Client: My target is a LuxR family transcriptional regulator from Rhodospirillales, possibly just one domain of it.

Its sequence is MHQNAAVAASPSGPVAPPPPPRLTPRERQCLSLLGQGLLNKAIAHELGIARVTVDVHIASARRRLGARTREQALVKALRLDLIEVP

My starting nanobody is DVQLVESGGGLVNPGGSLRLSCAASGRSFSTSIMGWFRQAPGKEREFVVAIDPSGDTADAVSLEGRFTISRDNAKNTVYLQINSLRPEDTAVYYCASLVPVDPDDPDGDDYEEYWGQGTLVTVSS

Folding the sequences together gives this model.
């Protein structure tokens, strides 16, 4: 995904990583609750939004992270310190 | 595979209205969640509005109800009506389809996602 990409800076070192993906506040909230084991219906209830809205936020997060599954999106978000799961 | 083609973008004056269309091809339109996202210059792609197979809709609260989605299953088409256009609505608008991996699992949360190429909406001052 390259919608917000700028020229990636090359830091000192053997690999010049691209800028990390960014998630919106809602995407982070949805993934954090997913990591706590809530299904999308329960996430929607917790956040006070429609279930369909949660579905599309998780899909958007998957796309931003380059993830093939919601579980992979969760793992990538945790590895990149984009979310926390209490 | 699902393919999505947006149309209807263009230049509009502030306060005007615009209707975008998204024609879907492939299978599973009637069981998919359809949505619209947008990306303004220099900003990240953001959620606008979505509609599920039952016709239930949700929009981003910050858009104040100015964006309305509808679907026509007979034509495999979803529409976005944008009213009271403002310069900050200038963006590339993307249609998205969330196709259930298992459509017979009502508690399942896994989707395959498909995206269109986008249509540009420019709101002049």
């Amino acid at each position: 995904m390259h919608q917000n990409a700028a020229v990636a800076a090359s830091p000192s070192g053997p690999v010049a990583p691209p800028p990390p993906p960014r998630l919106t506040p809602r995407e982070r909230q949805c993934l954090s609750l997913l990591g706590q084991g809530l299904l999308n219906k329960a996430i929607a209830h917790e956040l006070g939004i429609a279930r369909v809205t949660v579905d599309v936020h998780i899909a958007s997060a998957r796309r931003r992270l380059g993830a093939r599954t919601r579980e992979q999106a969760l793992v990538k978000a945790l590895r990149l310190d984009l979310i926390e799961v209490p | 595979d699902v393919q999505l083609v947006e149309s209807g973008g263009g230049l509009v004056n502030p306060g005007g209205s615009l209707r975008l269309s998204c024609a879907a091809s492939g299978r599973s339109f009637s069981t998919s969640i359809m949505g619209w996202f947008r990306q303004a210059p220099g900003k990240e792609r953001e959620f606008v509005v979505a509609i599920d197979p039952s016709g239930d809709t949700a929009d981003a609260v910050s858009l104040e109800g100015r964006f309305t989605i509808s679907r026509d299953n007979a034509k495999n088409t979803v529409y976005l009506q944008i009213n009271s256009l403002r310069p900050e609505d200038t963006a590339v608008y993307y249609c998205a389809s969330l196709v259930p991996v298992d459509p017979d699992d009502p508690d399942g949360d896994d989707y395959e996602e498909y995206w269109g190429q986008g249509t540009l909406v420019t709101v002049s001052s």

What does the site look like?

Consultant: It is mostly helical. The target's V52, V56 and A59 offer a nonpolar patch beside its acidic D55, with arginines including R51, R62, R63, R64 and R70 around them. The nanobody meets it with all three CDR loops and part of its framework. Numbering runs sequentially along each chain, without an antibody scheme. All structures and effects of changes discussed here are computed, not measured.

Client: Call the best design at any point the template. Does L98->W + E113->Q make it a weaker binder?

Consultant: Yes, it is predicted to be far weaker. In CDR3, L98 rests against the target's D55, V56 and A59, while E113 forms a salt bridge with its R62. The variant cannot be placed reliably. Tryptophan may crowd the helix, and glutamine gives up a charge, but their effects cannot be separated.

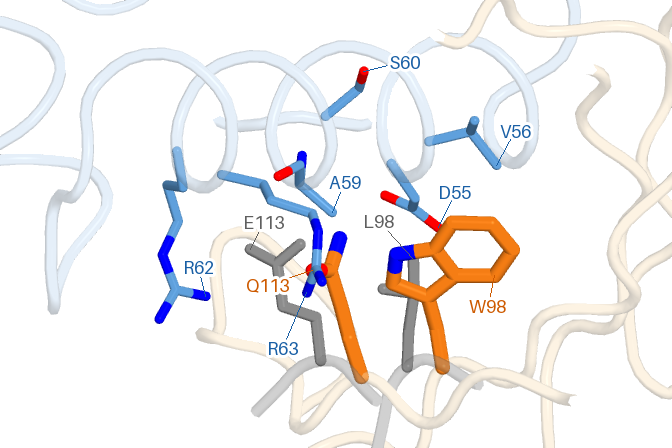
L98->W + E113->Q near target D55, V56, A59 and R62, with old side chains gray, new ones orange and target residues blue. Throughout, dashed lines are the polar contacts of just the one model drawn; the text follows the consensus of the predictions, so the two can differ.

Client: Is the Y111->D variant predicted to improve on the template?

Consultant: No, it is a step backward. Y111 in CDR3 lies against the target's D55 and hydrogen bonds to it, while its backbone bonds to target R62. No dependable pose emerges with aspartate, which is shorter and would put one acid near another.

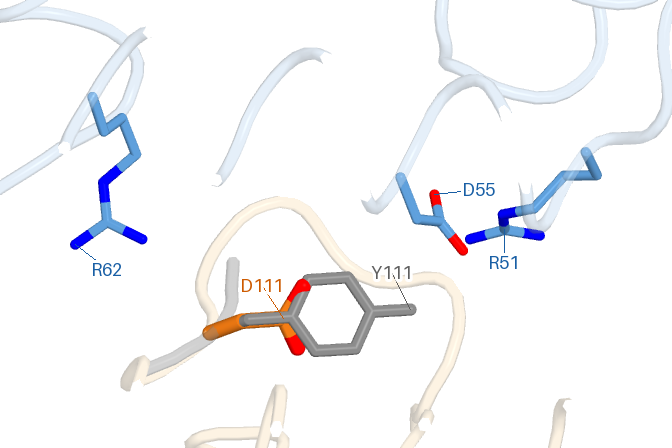
Y111->D overlaid on the template's pose, with target R51, D55 and R62.

Client: Is the D110->G variant a poorer binder than the template?

Consultant: Yes, poorer in the prediction, with an uncertain placement. D110 in CDR3 sits near the target's E71, so removing its charge might have seemed helpful. The contacts don't explain the loss; perhaps glycine makes the loop too flexible.

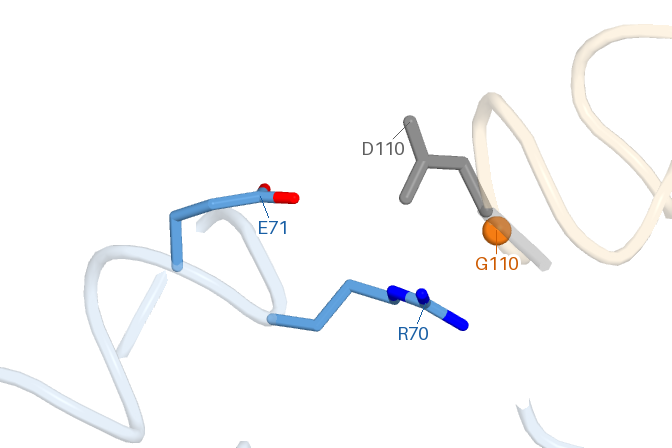
D110->G with target R70 and E71.

Client: What's the binding outcome of Y111->F?

Consultant: A predicted reduction, and the model no longer settles on a pose. Phenylalanine keeps the ring but lacks the hydroxyl that can bond to the target's D55, which suggests that packing alone is not enough here.

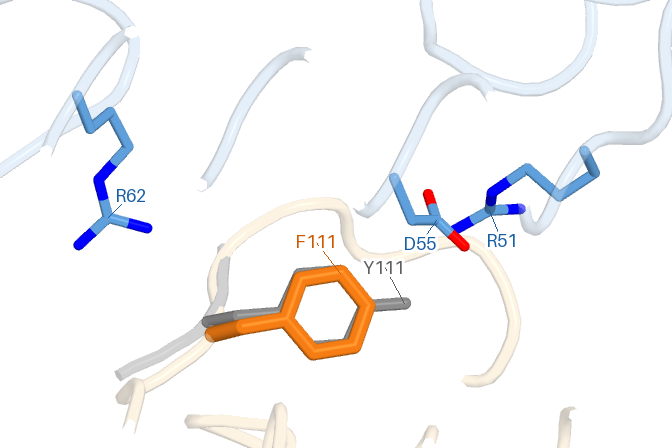
Y111->F with target R51, D55 and R62.

Client: If we swap in D109->E, does the binder hold on any differently?

Consultant: Not really; the predicted hold is about the same, so the template stays. D109 in CDR3 bonds to the backbone of target N40 and forms salt bridges with target R51 and R70. The longer glutamate keeps the N40 and R70 links, reaches target L39 and avoids the like charge of target D55. It loses the R51 bridge, however, and binder E44 loses its bridge to target R22. These shifts may cancel.

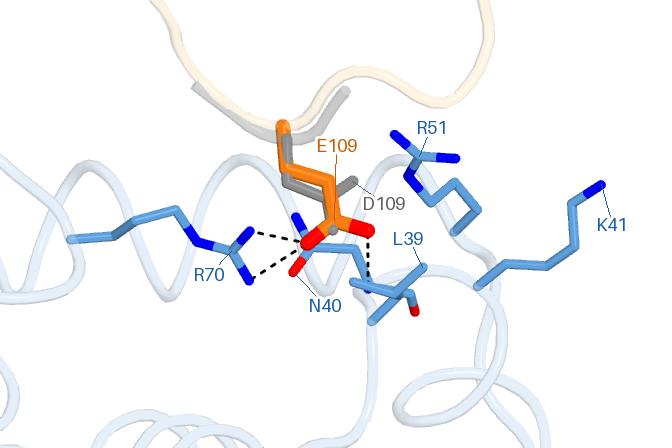
D109->E with target L39, N40, R51 and R70.

Client: Tighter or looser binding after A50->D in the binder?

Consultant: Looser, by prediction. This CDR2 alanine grazes the target's V52 and V56, and the variant has no trustworthy pose. Burying a charge beside two valines is probably costly.

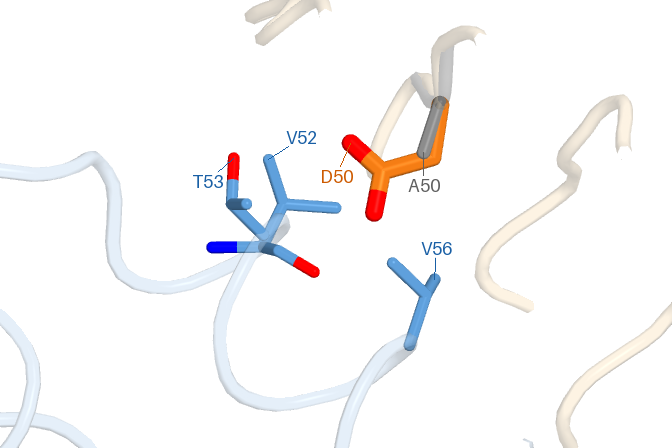
Binder A50->D overlaid on the template's pose, with target V52, T53 and V56.

Client: Does T57->R weaken binding?

Consultant: No, predicted binding is essentially unchanged, and the change is not kept. T57 in CDR2 only brushes the target's V52, and arginine finds no lasting partner, so the position seems peripheral. Elsewhere, binder E44 stops packing against target R22.

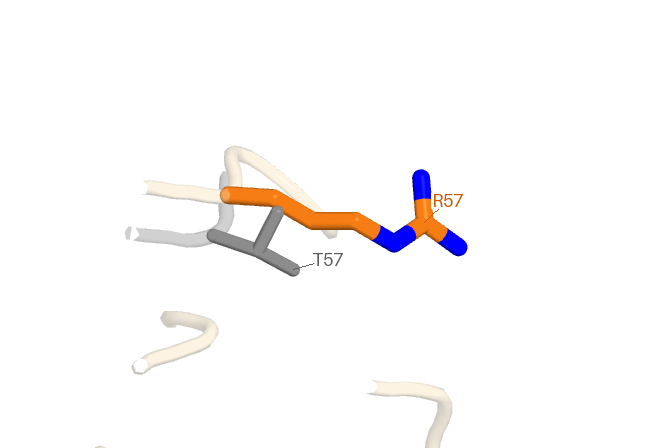
T57->R, with no target residue near enough to draw.

Client: Would you expect Y111->S to be an improvement on the template?

Consultant: No, it is a predicted setback, without a reliable pose. Serine has a hydroxyl but is probably too short to deliver it to the target's D55. Together with the aspartate and phenylalanine variants, this suggests that the position needs both tyrosine's ring and its hydroxyl.

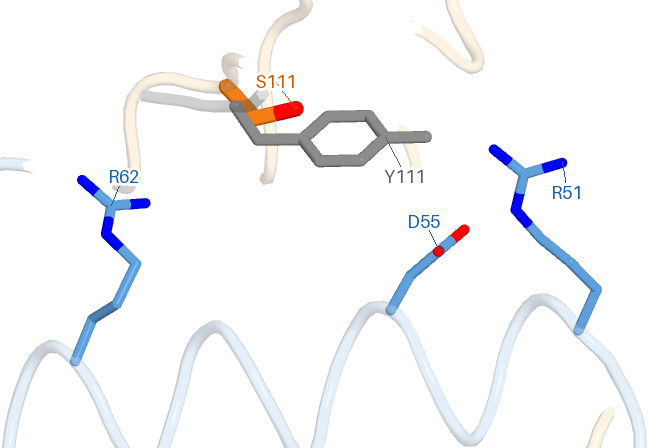
Y111->S overlaid on the template's pose, with target R51, D55 and R62.

Client: Is I33->L + D109->H a poorer binder?

Consultant: Yes, it is modelled as poorer, and its placement is unclear. I33 in CDR1 sits against the target's V52 and D55. Leucine alters that shape, while histidine removes the negative charge that pairs with target R51 and R70. Either or both could be responsible.

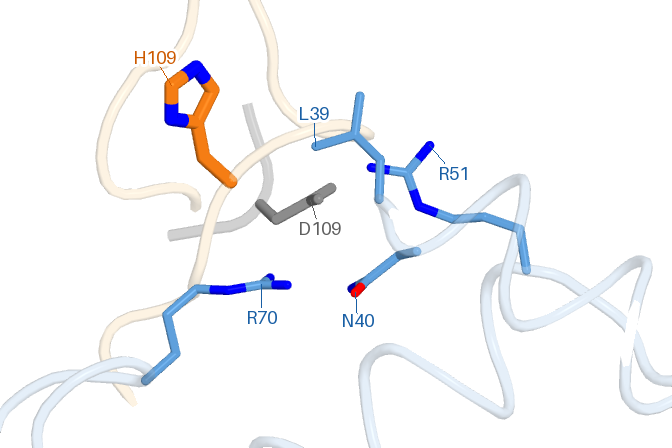
D109->H overlaid on the template's pose, with target N40, R51 and R70.

Client: What does I33->M do to binding?

Consultant: It reduces predicted binding and leaves the pose unresolved. Methionine is also nonpolar, but longer and more flexible. The compact, branched isoleucine may simply fit better against the target's V52 and D55.

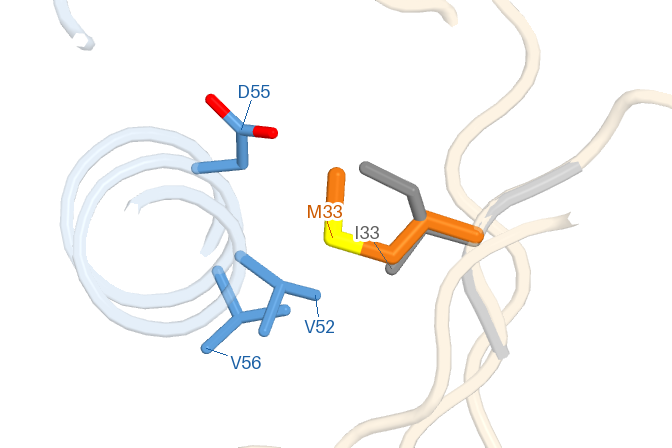
I33->M overlaid on the template's pose, with target V52, D55 and V56.

Client: With D56->E swapped in, does the binder hold on differently?

Consultant: Yes, it is predicted to hold on far better, and this variant becomes the template. D56 in CDR2 has no consistent target contact, whereas glutamate just reaches the target's A50. Framework W115 also gains packing against target S60. The extra length may help the binder settle, though such modest contacts don't fully explain so large a gain.

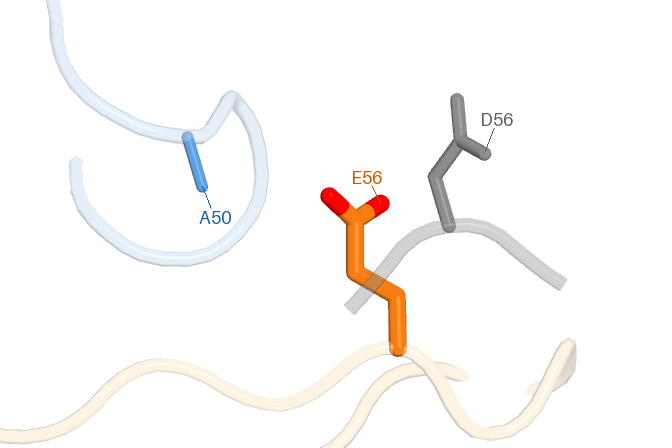
Binder D56->E with target A50.

Client: Tighter or looser after L98->I?

Consultant: Far looser in the prediction, with no convincing pose. Isoleucine is the same size as leucine but branches closer to the backbone. The fit against the target's D55, V56 and A59 therefore seems to depend on shape as well as nonpolar character.

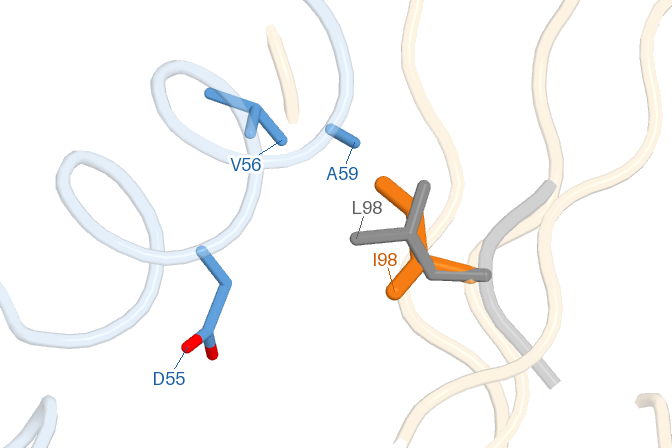
L98->I with target D55, V56 and A59.

Client: Does A58->G make it a weaker binder?

Consultant: No, a stronger one by prediction, and G58 joins E56 in the template. Both alanine and glycine at this CDR2 position skim the target's A50, V52 and T53. The differences lie elsewhere: binder E56 now packs against target A50, and binder D110 meets target T69 and bonds to the backbone of target R70. Meanwhile, binder F37, A50 and L98 lose packing with target S60, V56 and D55, respectively. Removing the methyl group may let the binder reseat a little.

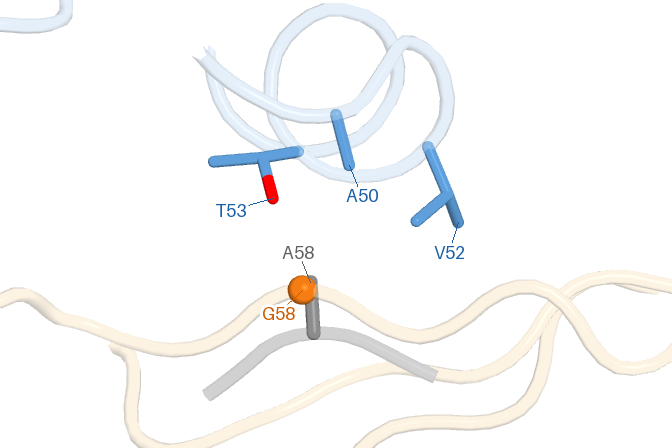
A58->G with target A50, V52 and T53.

Client: Is E56->I + E113->S predicted to improve on that template?

Consultant: Yes, it is an improvement, and both changes carry forward. Binder position 56 trades packing against target A50 for a light touch on target V52. E113, which in this template packs against target A59 and R63 and forms a salt bridge with R63, becomes a serine that only grazes A59. Binder F37, E44 and A50 regain packing with target S60, R22 and V56, respectively, while D110 loses its new contacts. A better overall fit may outweigh the lost bridge, but neither change can be credited alone.

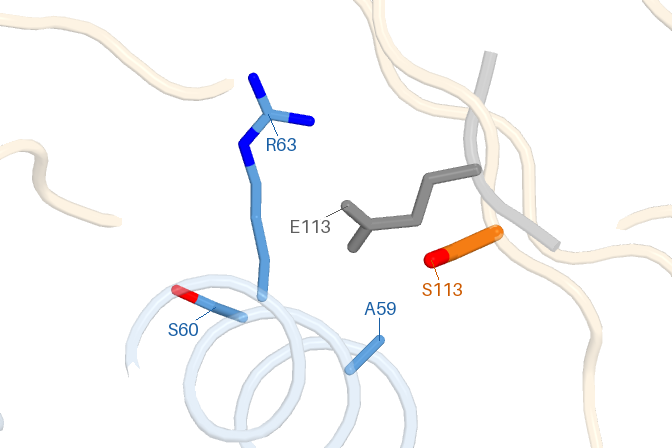
E113->S with target A59, S60 and R63.

Client: Is D109->N + Y111->R a poorer binder than the template?

Consultant: Yes, it is computed to be poorer. Asparagine still contacts the target's N40 and R70 but forms no salt bridges with its R51 and R70. Arginine keeps the backbone bond to target R62 but loses tyrosine's packing and hydrogen bond with target D55, despite its complementary charge. A backbone bond to R51 also passes from binder P106 to D107. Losses at either changed position could account for the result.

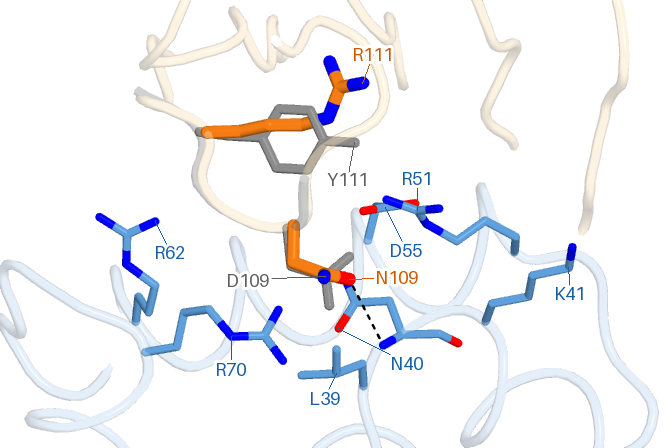
D109->N + Y111->R with target N40, R51, D55, R62 and R70.

Client: What's the outcome of A50->Y + D109->E in the binder?

Consultant: A large reduction in predicted binding, with no credible pose. Binder A50 lies against the target's V56, where a tyrosine ring may not fit. D109->E is neutral alone in the starting design, which points toward the tyrosine, but it could cost more in this template.

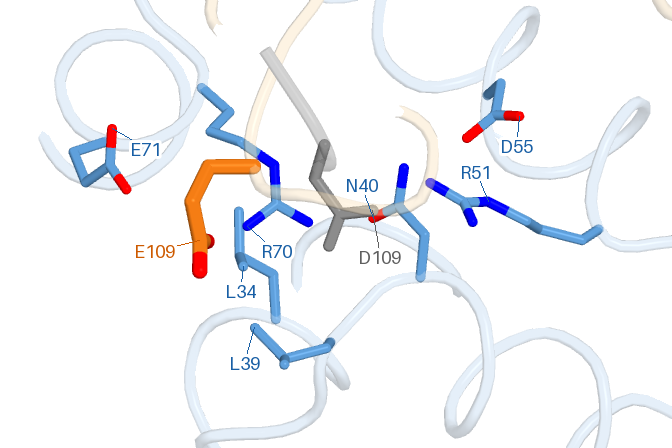
D109->E overlaid on the template's pose, with target L39, N40, R51 and R70.

Client: If we swap in D109->E + E112->Y, is the hold any different?

Consultant: Yes, it loses much of its predicted hold. E109 again keeps target N40 and R70 and adds L39, but drops the bridge to target R51. Binder P106 also loses its backbone bond to R51, and binder A50 comes off target V56. Position 112 in CDR3 has no stable target contact before or after. The loosened grip on R51 may matter, though tyrosine could also disturb the loop.

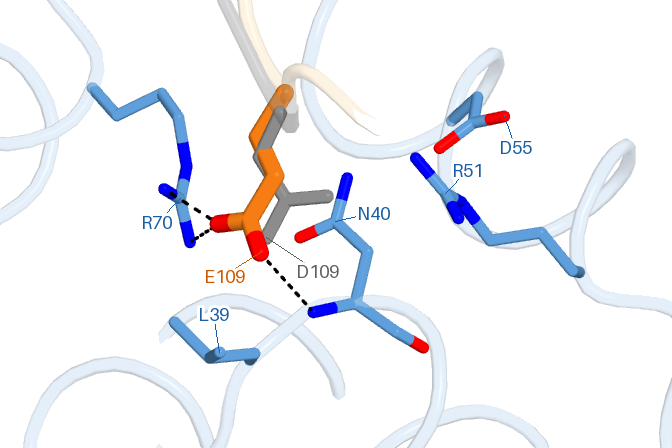
D109->E with target L39, N40, R51, D55 and R70.

Client: Tighter or looser after P106->D?

Consultant: Neither, really, according to the prediction, so proline stays. Both residues at this CDR3 position bond to the target's R51 through their backbone, which probably explains why the side chain makes little difference.

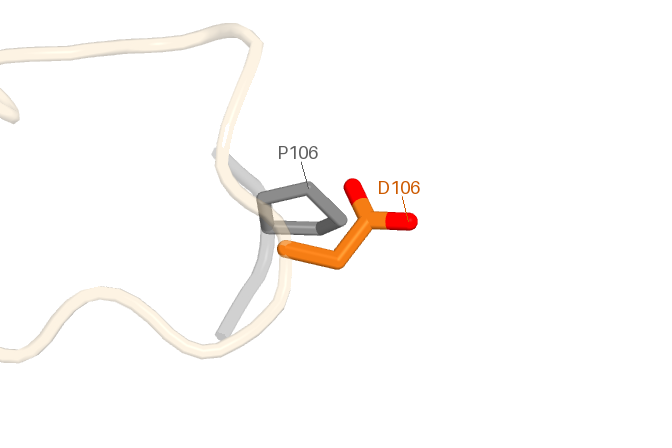
P106->D, with no target residue drawn.

Client: Does D109->L make the binder weaker?

Consultant: Yes, far weaker as modelled. Leucine makes only glancing contact with the target's N40, R51 and R70, losing the hydrogen bond and the salt bridges. Binder D110 picks up contacts with R70, apparently too little to compensate, and binder A50 loses its packing against target V56. A nonpolar side chain seems ill suited to this charged spot.

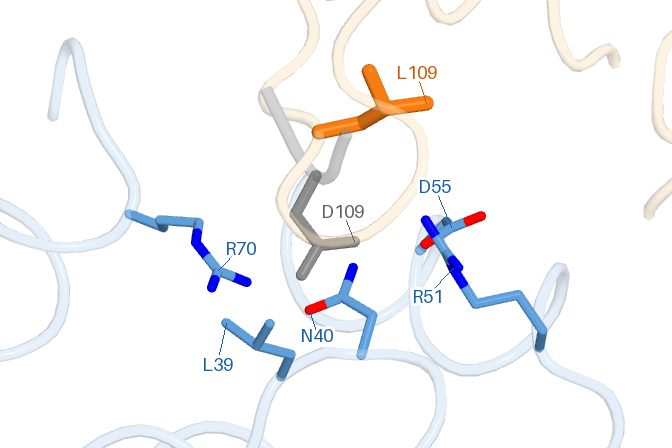
D109->L with target N40, R51, D55 and R70.

Client: Which design comes out best overall?

Consultant: The template carrying D56->I + A58->G + E113->S relative to the start. It is predicted to bind far better than the starting nanobody, with a confidently modelled interface.

Its sequence is DVQLVESGGGLVNPGGSLRLSCAASGRSFSTSIMGWFRQAPGKEREFVVAIDPSGITGDAVSLEGRFTISRDNAKNTVYLQINSLRPEDTAVYYCASLVPVDPDDPDGDDYESYWGQGTLVTVSS

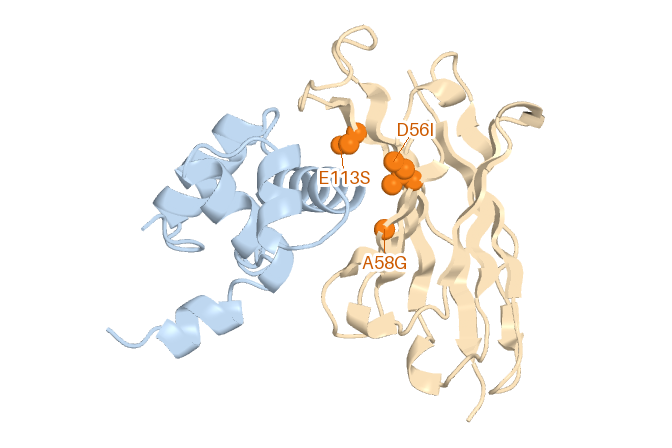
The whole final complex, with the target pale blue, the binder pale orange and side chains that differ from the start as orange spheres.

Client: So what does this target want from a binder?

Consultant: The predictions favor closely fitted nonpolar side chains over the target's V52, V56 and A59: isoleucine at binder position 33, leucine at 98 and a small alanine at 50. Framework F37, F47 and W115 add aromatic packing, and E44 pairs with target R64, though no variant tests these.

In CDR3, they favor tyrosine at 111 for the target's D55 and aspartate at 109 for its N40, R51 and R70. Glutamate at 109 is tolerated in the starting design, but both later pairs containing it fare far worse. At the binder's margins, they favor glycine at 58, and either glutamate at 56 or, better, isoleucine there together with serine at 113.

The changes to avoid in the binder, on these predictions, are reshaping I33 or L98, putting a charge or probably a bulky ring at 50, removing the acid at 109, placing glycine at 110 and replacing Y111.